The starting design is a 64-residue minibinder that lays two helices against its target, the glutamine amidotransferase domain of Prochlorococcus marinus GMP synthase.

Target sequence: SILILDFGSQYSELIARRIRETNVFSLVVSNCISIEEINDINPKGIILSGGPNSVYEKNAPKCDEKIFNLGIPILGICYGMQLMVKELGGSVTSATKKAEYGRAPINIDQESELLSDVEDKSIMWMSHGDSINCLPDGFNKIAHTENTLHAAISNDRKKLFGVQFHPEVIHSEFGITVIKNFVYGISSCVAD

Starting design: NREERDDKMERMVFEHFERAEALMKVADAFEAAGDEENAERVLRLIRRMEKAFSVELREFLENN

Computed backbone of the complex, before any changes:
Amino acid sequence: SILILDFGSQYSELIARRIRETNVFSLVVSNCISIEEINDINPKGIILSGGPNSVYEKNAPKCDEKIFNLGIPILGICYGMQLMVKELGGSVTSATKKAEYGRAPINIDQESELLSDVEDKSIMWMSHGDSINCLPDGFNKIAHTENTLHAAISNDRKKLFGVQFHPEVIHSEFGITVIKNFVYGISSCVAD
Amino acid sequence: NREERDDKMERMVFEHFERAEALMKVADAFEAAGDEENAERVLRLIRRMEKAFSVELREFLENN
């Protein structure tokens, strides 16, 4: 199964819908879920949803940072990617001149498990004002847009992945492919 | 039923995104004309629309 941590994203249920379309069970839970609860669920993969907050805001939603060391594959989407980056020692800039609200072609920078079979220059949906400034150690940039240097990132050793775009929405041309790559290829889920 | 709810959720998201992108094109036009003040005003409007839509969508999901 796939566990989805909800950071206040209006799209967490849409993520759940996309996972159901891959014939895999998913569960949407609070961002405050404990490590003990996660281990009891024993998910094959974890998705960190987007959200409306900046990671530096007072009371920005967080999760227990030990989640990144459980050995469970993680995909952070938008806010979820930025939170992961911040918690692991990278940095995020707020309200950049390079805000993106709309369709943007992605440029694939290298081969990766996450972007397998995703075509270069495919259109992805962007909805962000903040962007990653510095990556944590162990992370690589795997895609960018004209306005966003870190549109997708990976730490292959730890199986930690992030995307700035929203693969769960229909406006992202290869969104379901990205989700399938995470669910089946990276997380080793089986159809149920 | 859940499928009908999810279909409406998806239509609401689609329509919101179309409106947001249309406004972003307006902000881009102001920026291209060197009018950074109005470009920023439009960006603030988009952020307000995102917040309003988030509330609207969450209420819809809680009631269905």

Helix 1 supplies most of the interface. Its early acidic residues pair with target Arg17, Arg18 and Arg20, while binder Phe17 nestles among target Tyr11, Trp125, Val169 and His171. Helix 2 rests against target Tyr101 and Gln10. Every structure and effect here is predicted, and none comes from measurement.

Q: What is the predicted binding outcome of p.Phe14Trp with p.Glu50Lys?

A: An improvement, making this design the current lead. On helix 2, Lys50 keeps the glutamate's contact with target Tyr101 and adds hydrogen bonds to target Ser127, plausibly through its longer reach and donor amine. On helix 1, Trp14 retains target His171 but loses Ile170. Neither replacement can be credited alone.

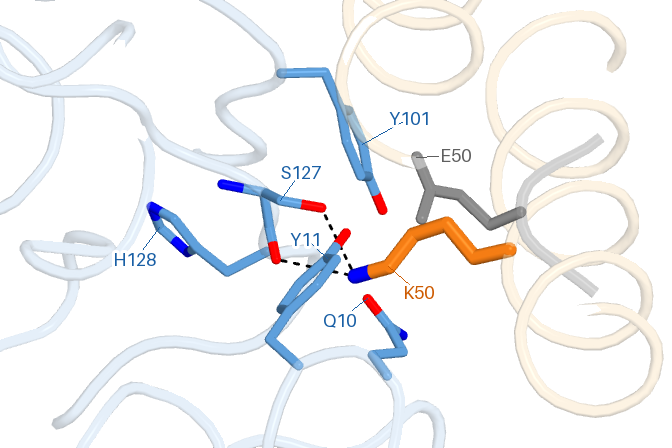
The p.Glu50Lys site, old side chain gray and new orange, with target residues including Tyr101 and Ser127 in blue. Dashes in these pictures mark polar contacts in a single prediction; some don't hold up in repeat predictions, and the text doesn't count them.

Q: Could you say whether p.Ser54Ala with p.Leu57Val is likely to hurt the interaction?

A: No, the pair is predicted to help, and both are carried forward. On helix 2, Ala54 gives up serine's hydrogen bond to target Gln10 but stays against target Pro52. Val57 keeps leucine's contact with target Gln10 and adds Ser9. Smaller side chains may let the helix settle closer.

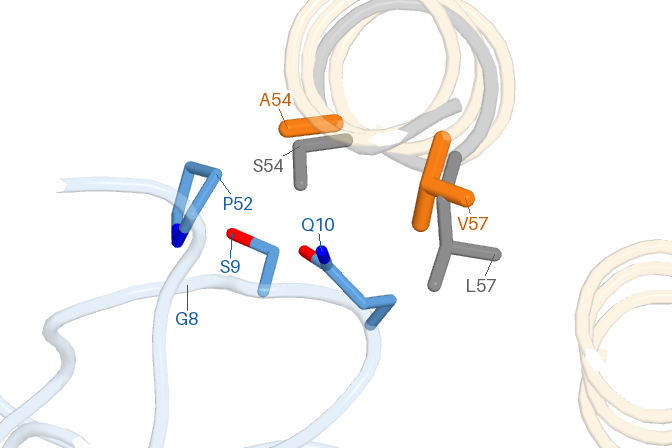
Replacements p.Ser54Ala and p.Leu57Val beside target Ser9, Gln10 and Pro52.

Q: Does the design with p.Trp14Ser and p.Arg47Trp hold the target as well as the current lead?

A: Yes, about as well in the prediction, so the lead stands. Ser14 only grazes target Ile170 and His171, losing the packing and the His171 hydrogen bond that tryptophan has in the lead. Binder Arg47 merely brushes target Tyr101, whereas Trp47 lies against target Asn53 and Ser54. The gain and loss may cancel, or both may be minor.

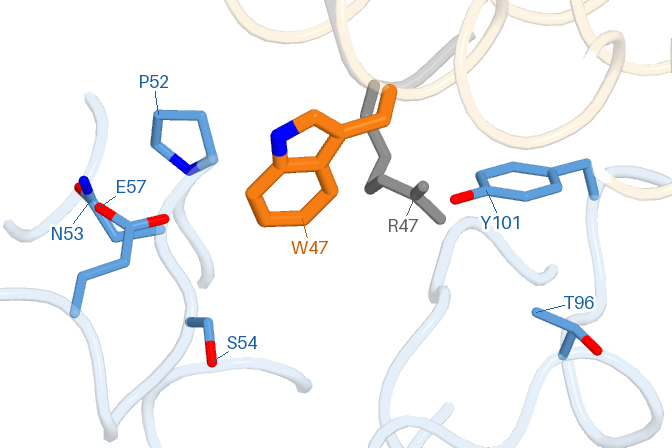
Replacement p.Arg47Trp with target Asn53, Ser54 and Tyr101.

Q: Relative to the current lead, would p.Phe17Tyr with p.Lys51Thr be expected to raise or lower binding?

A: Lower it, most likely, so neither is kept. Binder Tyr17 still meets target Trp125 and Val169 but loses Tyr11, and binder Thr51 cannot form lysine's salt bridge to target Glu57. The cost could come from a hydroxyl in a largely nonpolar pocket, the missing charge pair, or both.

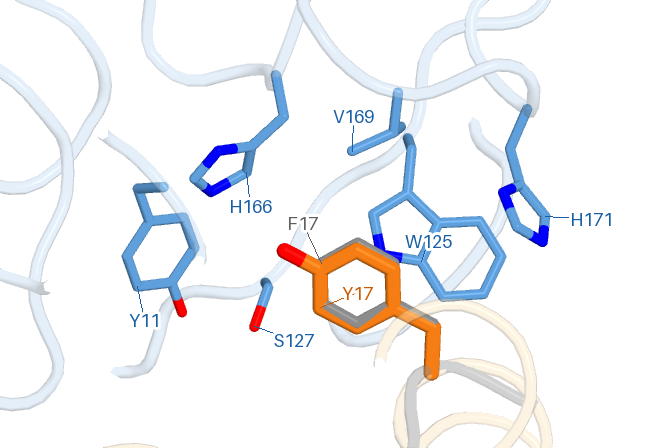
Replacement p.Phe17Tyr among target Tyr11, Trp125 and Val169.

Q: Which label fits p.Trp14Thr with p.Lys50Met: beneficial, detrimental or neutral?

A: Neutral, by prediction, and the lead is unchanged. Binder Thr14 touches target His171 but loses the hydrogen bond and the Ile170 contact. Binder Met50 stays against target Tyr101 without lysine's bond to the target Ser127 backbone. That bond therefore seems dispensable when a slender, flexible chain fills the space.

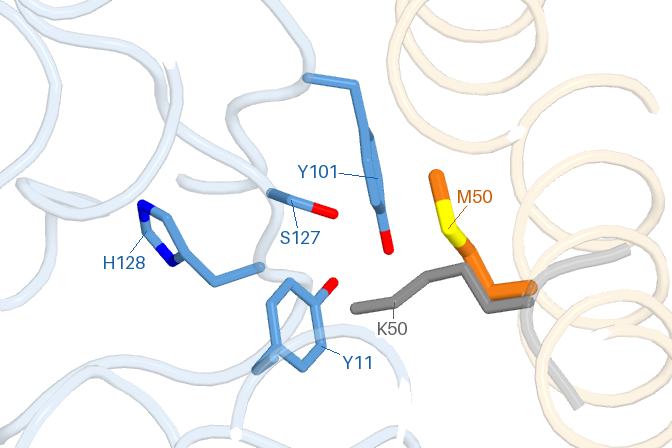
Replacement p.Lys50Met near target Tyr101 and Ser127.

Q: What is the computed effect on binding of p.Val13Ile with p.Glu18Asp?

A: No meaningful shift, so neither is adopted. On helix 1, position 13 trades target Leu14 for Gln10. The shorter Asp18 loses glutamate's salt bridge to target Arg103 and hydrogen bond to target His171, suggesting that these links contribute little.

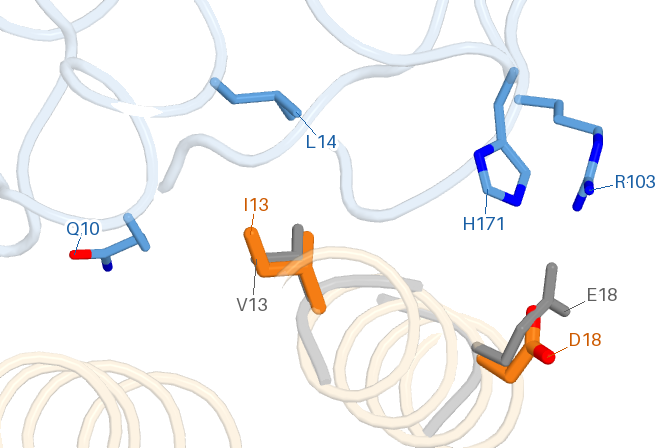
Replacements p.Val13Ile and p.Glu18Asp with target Gln10, Leu14, Arg103 and His171.

Q: Is p.Glu3Lys with p.Glu10Asp likely to hurt the interaction?

A: Yes, it is predicted to hurt, and the lead stays. Binder Lys3 loses glutamate's salt bridge to target Arg17 and finds no lasting partner. Binder Asp10 keeps target Arg17 but no longer reaches Arg18 or Leu14. This arginine-rich patch appears to prefer long acidic side chains, though the two effects are not separated.

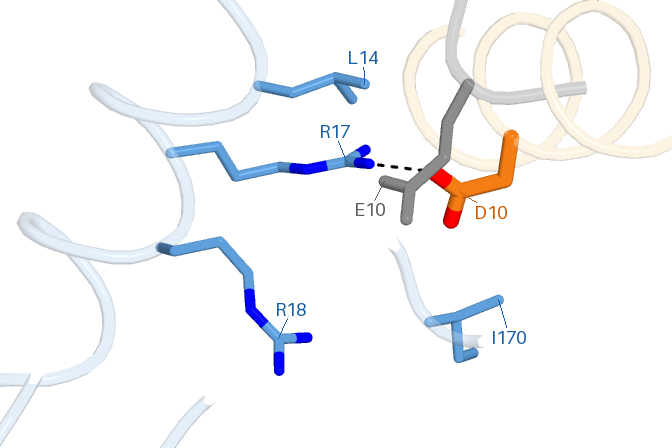
Replacement p.Glu10Asp beside target Leu14, Arg17 and Arg18.

Q: With p.Phe17Trp and p.Met24Trp, does the binder hold on as well as before?

A: Yes, about equally well as modelled, leaving the lead in place. Binder Trp17 preserves contacts with target Tyr11, Trp125 and Val169 and adds His166. Further along helix 1, Trp24 spreads from target Tyr101 across Ala99 to Gly102, hydrogen bonding to the Ala99 backbone. Packing lost at target Ser9, Gln10 and Leu14 may offset these gains.

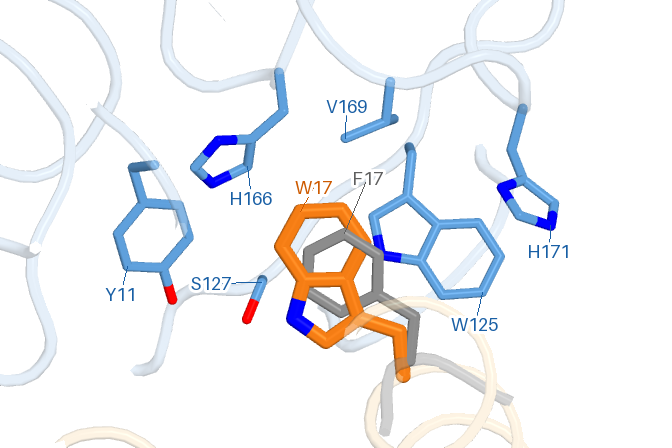
Replacement p.Phe17Trp among target Tyr11, Trp125, His166 and Val169.

Q: Would p.Trp14Thr with p.Ala20Val be expected to raise or lower binding?

A: Neither; predicted binding is about the same, and the lead remains. Binder Thr14 again keeps only its packing with target His171. On the same helix, Val20 leans on target Tyr101, which alanine scarcely reaches. A large ring at position 14 looks optional.

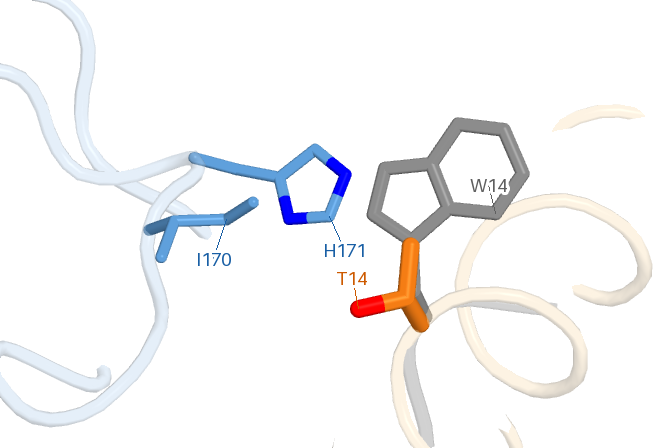
Replacement p.Trp14Thr beside target Ile170 and His171.

Q: Is p.Ile46Leu with p.Arg47Leu beneficial, detrimental or neutral?

A: Neutral in the prediction, so neither is kept. On helix 2, Leu46 meets target Tyr101 just as isoleucine does, and Leu47, like arginine, only skims the target. Such similar contacts fit the unchanged outcome.

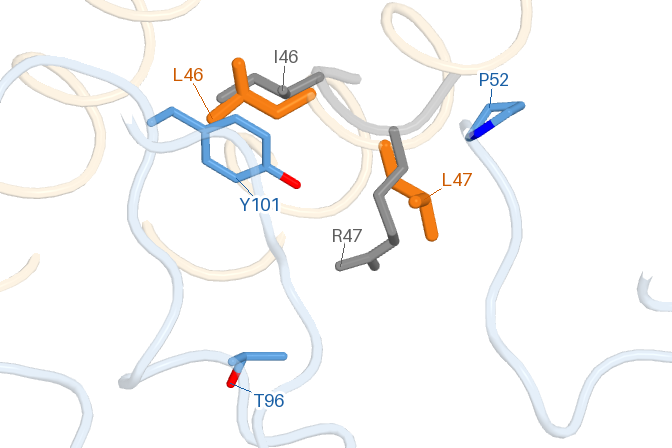
Replacements p.Ile46Leu and p.Arg47Leu near target Pro52, Thr96 and Tyr101.

Q: What binding outcome is predicted for p.Phe17Met with p.Leu43Ile?

A: A reduction, so the lead is retained. Binder Met17 keeps target Trp125 and Val169 but exchanges Tyr11 for His171. On helix 2, Ile43 largely withdraws from target Thr96 and Tyr101. Both Met17 and Tyr17 lose target Tyr11 in poorer designs, while the tolerated Trp17 keeps it, suggesting that this ring contact matters.

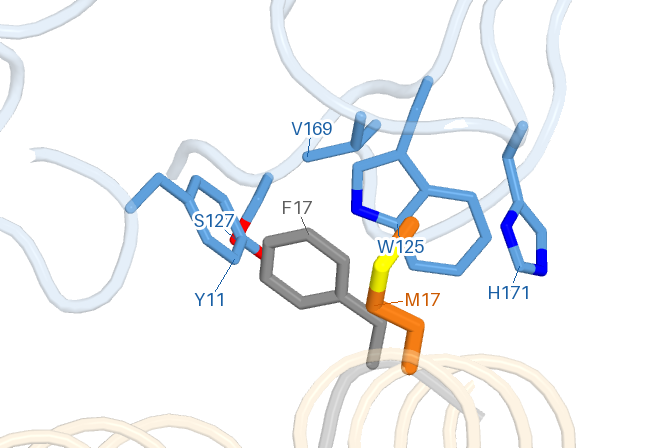
Replacement p.Phe17Met among target Tyr11, Trp125, Val169 and His171.

Q: Could you tell me whether p.Arg11Pro with p.Arg47Gln is likely to hurt the interaction?

A: No, it is expected to help, and this design becomes the current lead. Binder Gln47 hydrogen bonds to the backbone of target Pro52, where arginine hardly engages the target. Position 11 has no stable target contact before or after, so contacts do not explain any role for proline, which usually strains a helix. Nearby, binder Trp14 gains target Trp125 and Val169, perhaps through a shift in helix 1. Either replacement could be responsible.

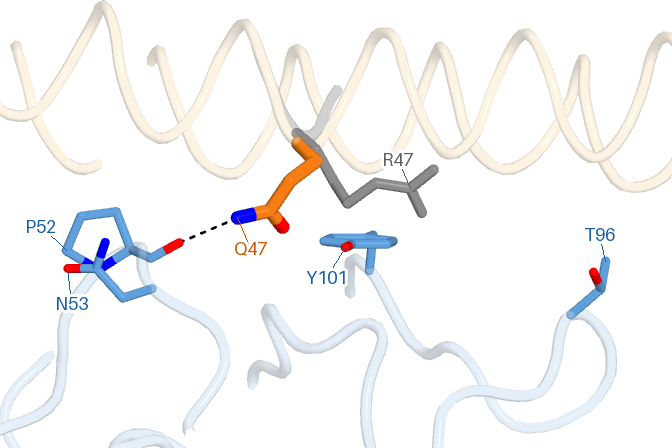
Replacement p.Arg47Gln with target Pro52, Asn53 and Tyr101.

Q: Does the design with p.Glu36Asp and p.Leu43Ile hold the target as well as the current lead?

A: Yes, it is predicted to hold about as well, and the lead stands. Position 36 on helix 2 has no steady target partner with either acid. Binder Ile43 keeps target Thr96 and swaps Tyr101 for Ala99. Its tolerance here points toward Met17 as the earlier problem, although the lead has since changed.

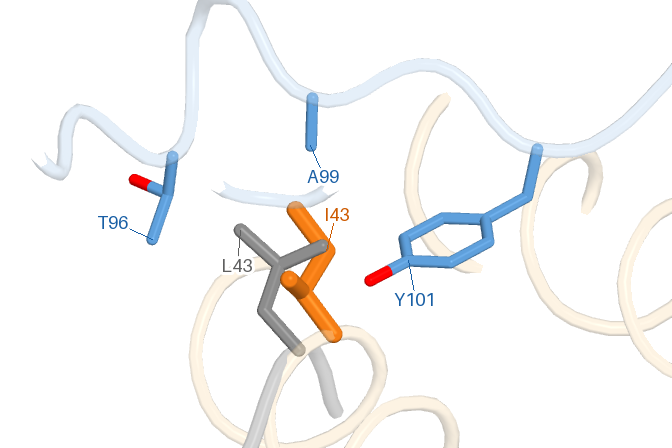
Replacement p.Leu43Ile beside target Thr96, Ala99 and Tyr101.

Q: Would p.Lys50Tyr with p.Leu61Gln be expected to raise or lower binding?

A: Lower it, and by a large predicted margin, so neither is kept. Binder Tyr50 touches target Tyr101 and Ser127 but loses Pro52 and the Ser127 backbone hydrogen bond. Near the end of helix 2, Gln61 gives up leucine's packing against target Ser9 and Glu13. Binder Trp14 also loses target Trp125 and Val169. Since the tolerated Met50 lacks the same hydrogen bond, tyrosine's bulk or glutamine's polarity is a likelier cause.

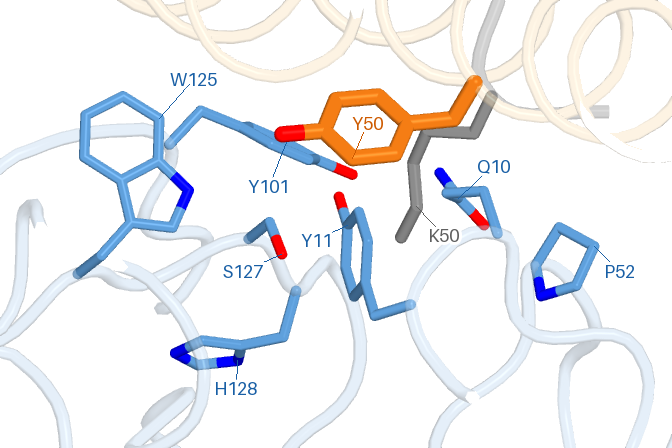
Replacement p.Lys50Tyr among target Pro52, Tyr101 and Ser127.

The best design overall carries p.Arg11Pro, p.Phe14Trp, p.Arg47Gln, p.Glu50Lys, p.Ser54Ala and p.Leu57Val, and is predicted to bind far better than the start.

Final design: NREERDDKMEPMVWEHFERAEALMKVADAFEAAGDEENAERVLRLIQRMKKAFAVEVREFLENN

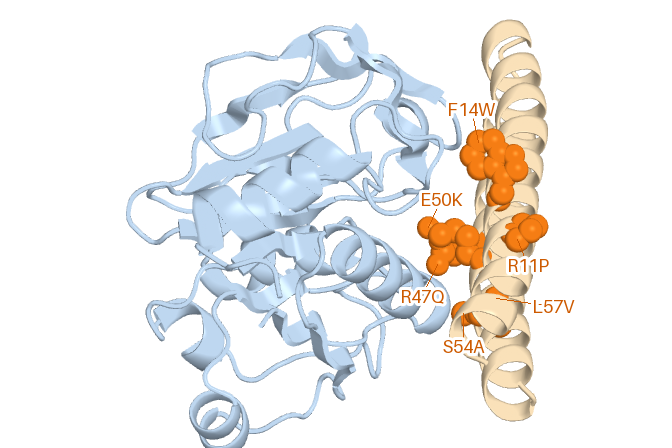
The final complex, with the target pale blue, the binder pale orange and side chains that differ from the start as orange spheres.

On helix 1, the predictions favor glutamates at positions 3 and 10, facing the target's arginines, and phenylalanine or tryptophan at 17, against target Tyr11, Trp125 and Val169. Binder Glu21 pairs with target Arg103 but is never varied. Positions 13, 14 and 18 appear more forgiving.

On helix 2, they favor a slender lysine or methionine at 50 beside target Tyr101, and small nonpolar residues at 54 and 57 near target Pro52 and Gln10. Binder Gln47 is favored in company with Pro11, and Lys51 and Leu61 seem worth preserving.

Because the replacements come in pairs, the warnings do too. The predictions disfavor lysine at 3 with aspartate at 10, tyrosine at 17 with threonine at 51, methionine at 17 with isoleucine at 43, and above all bulky tyrosine at 50 with polar glutamine at 61.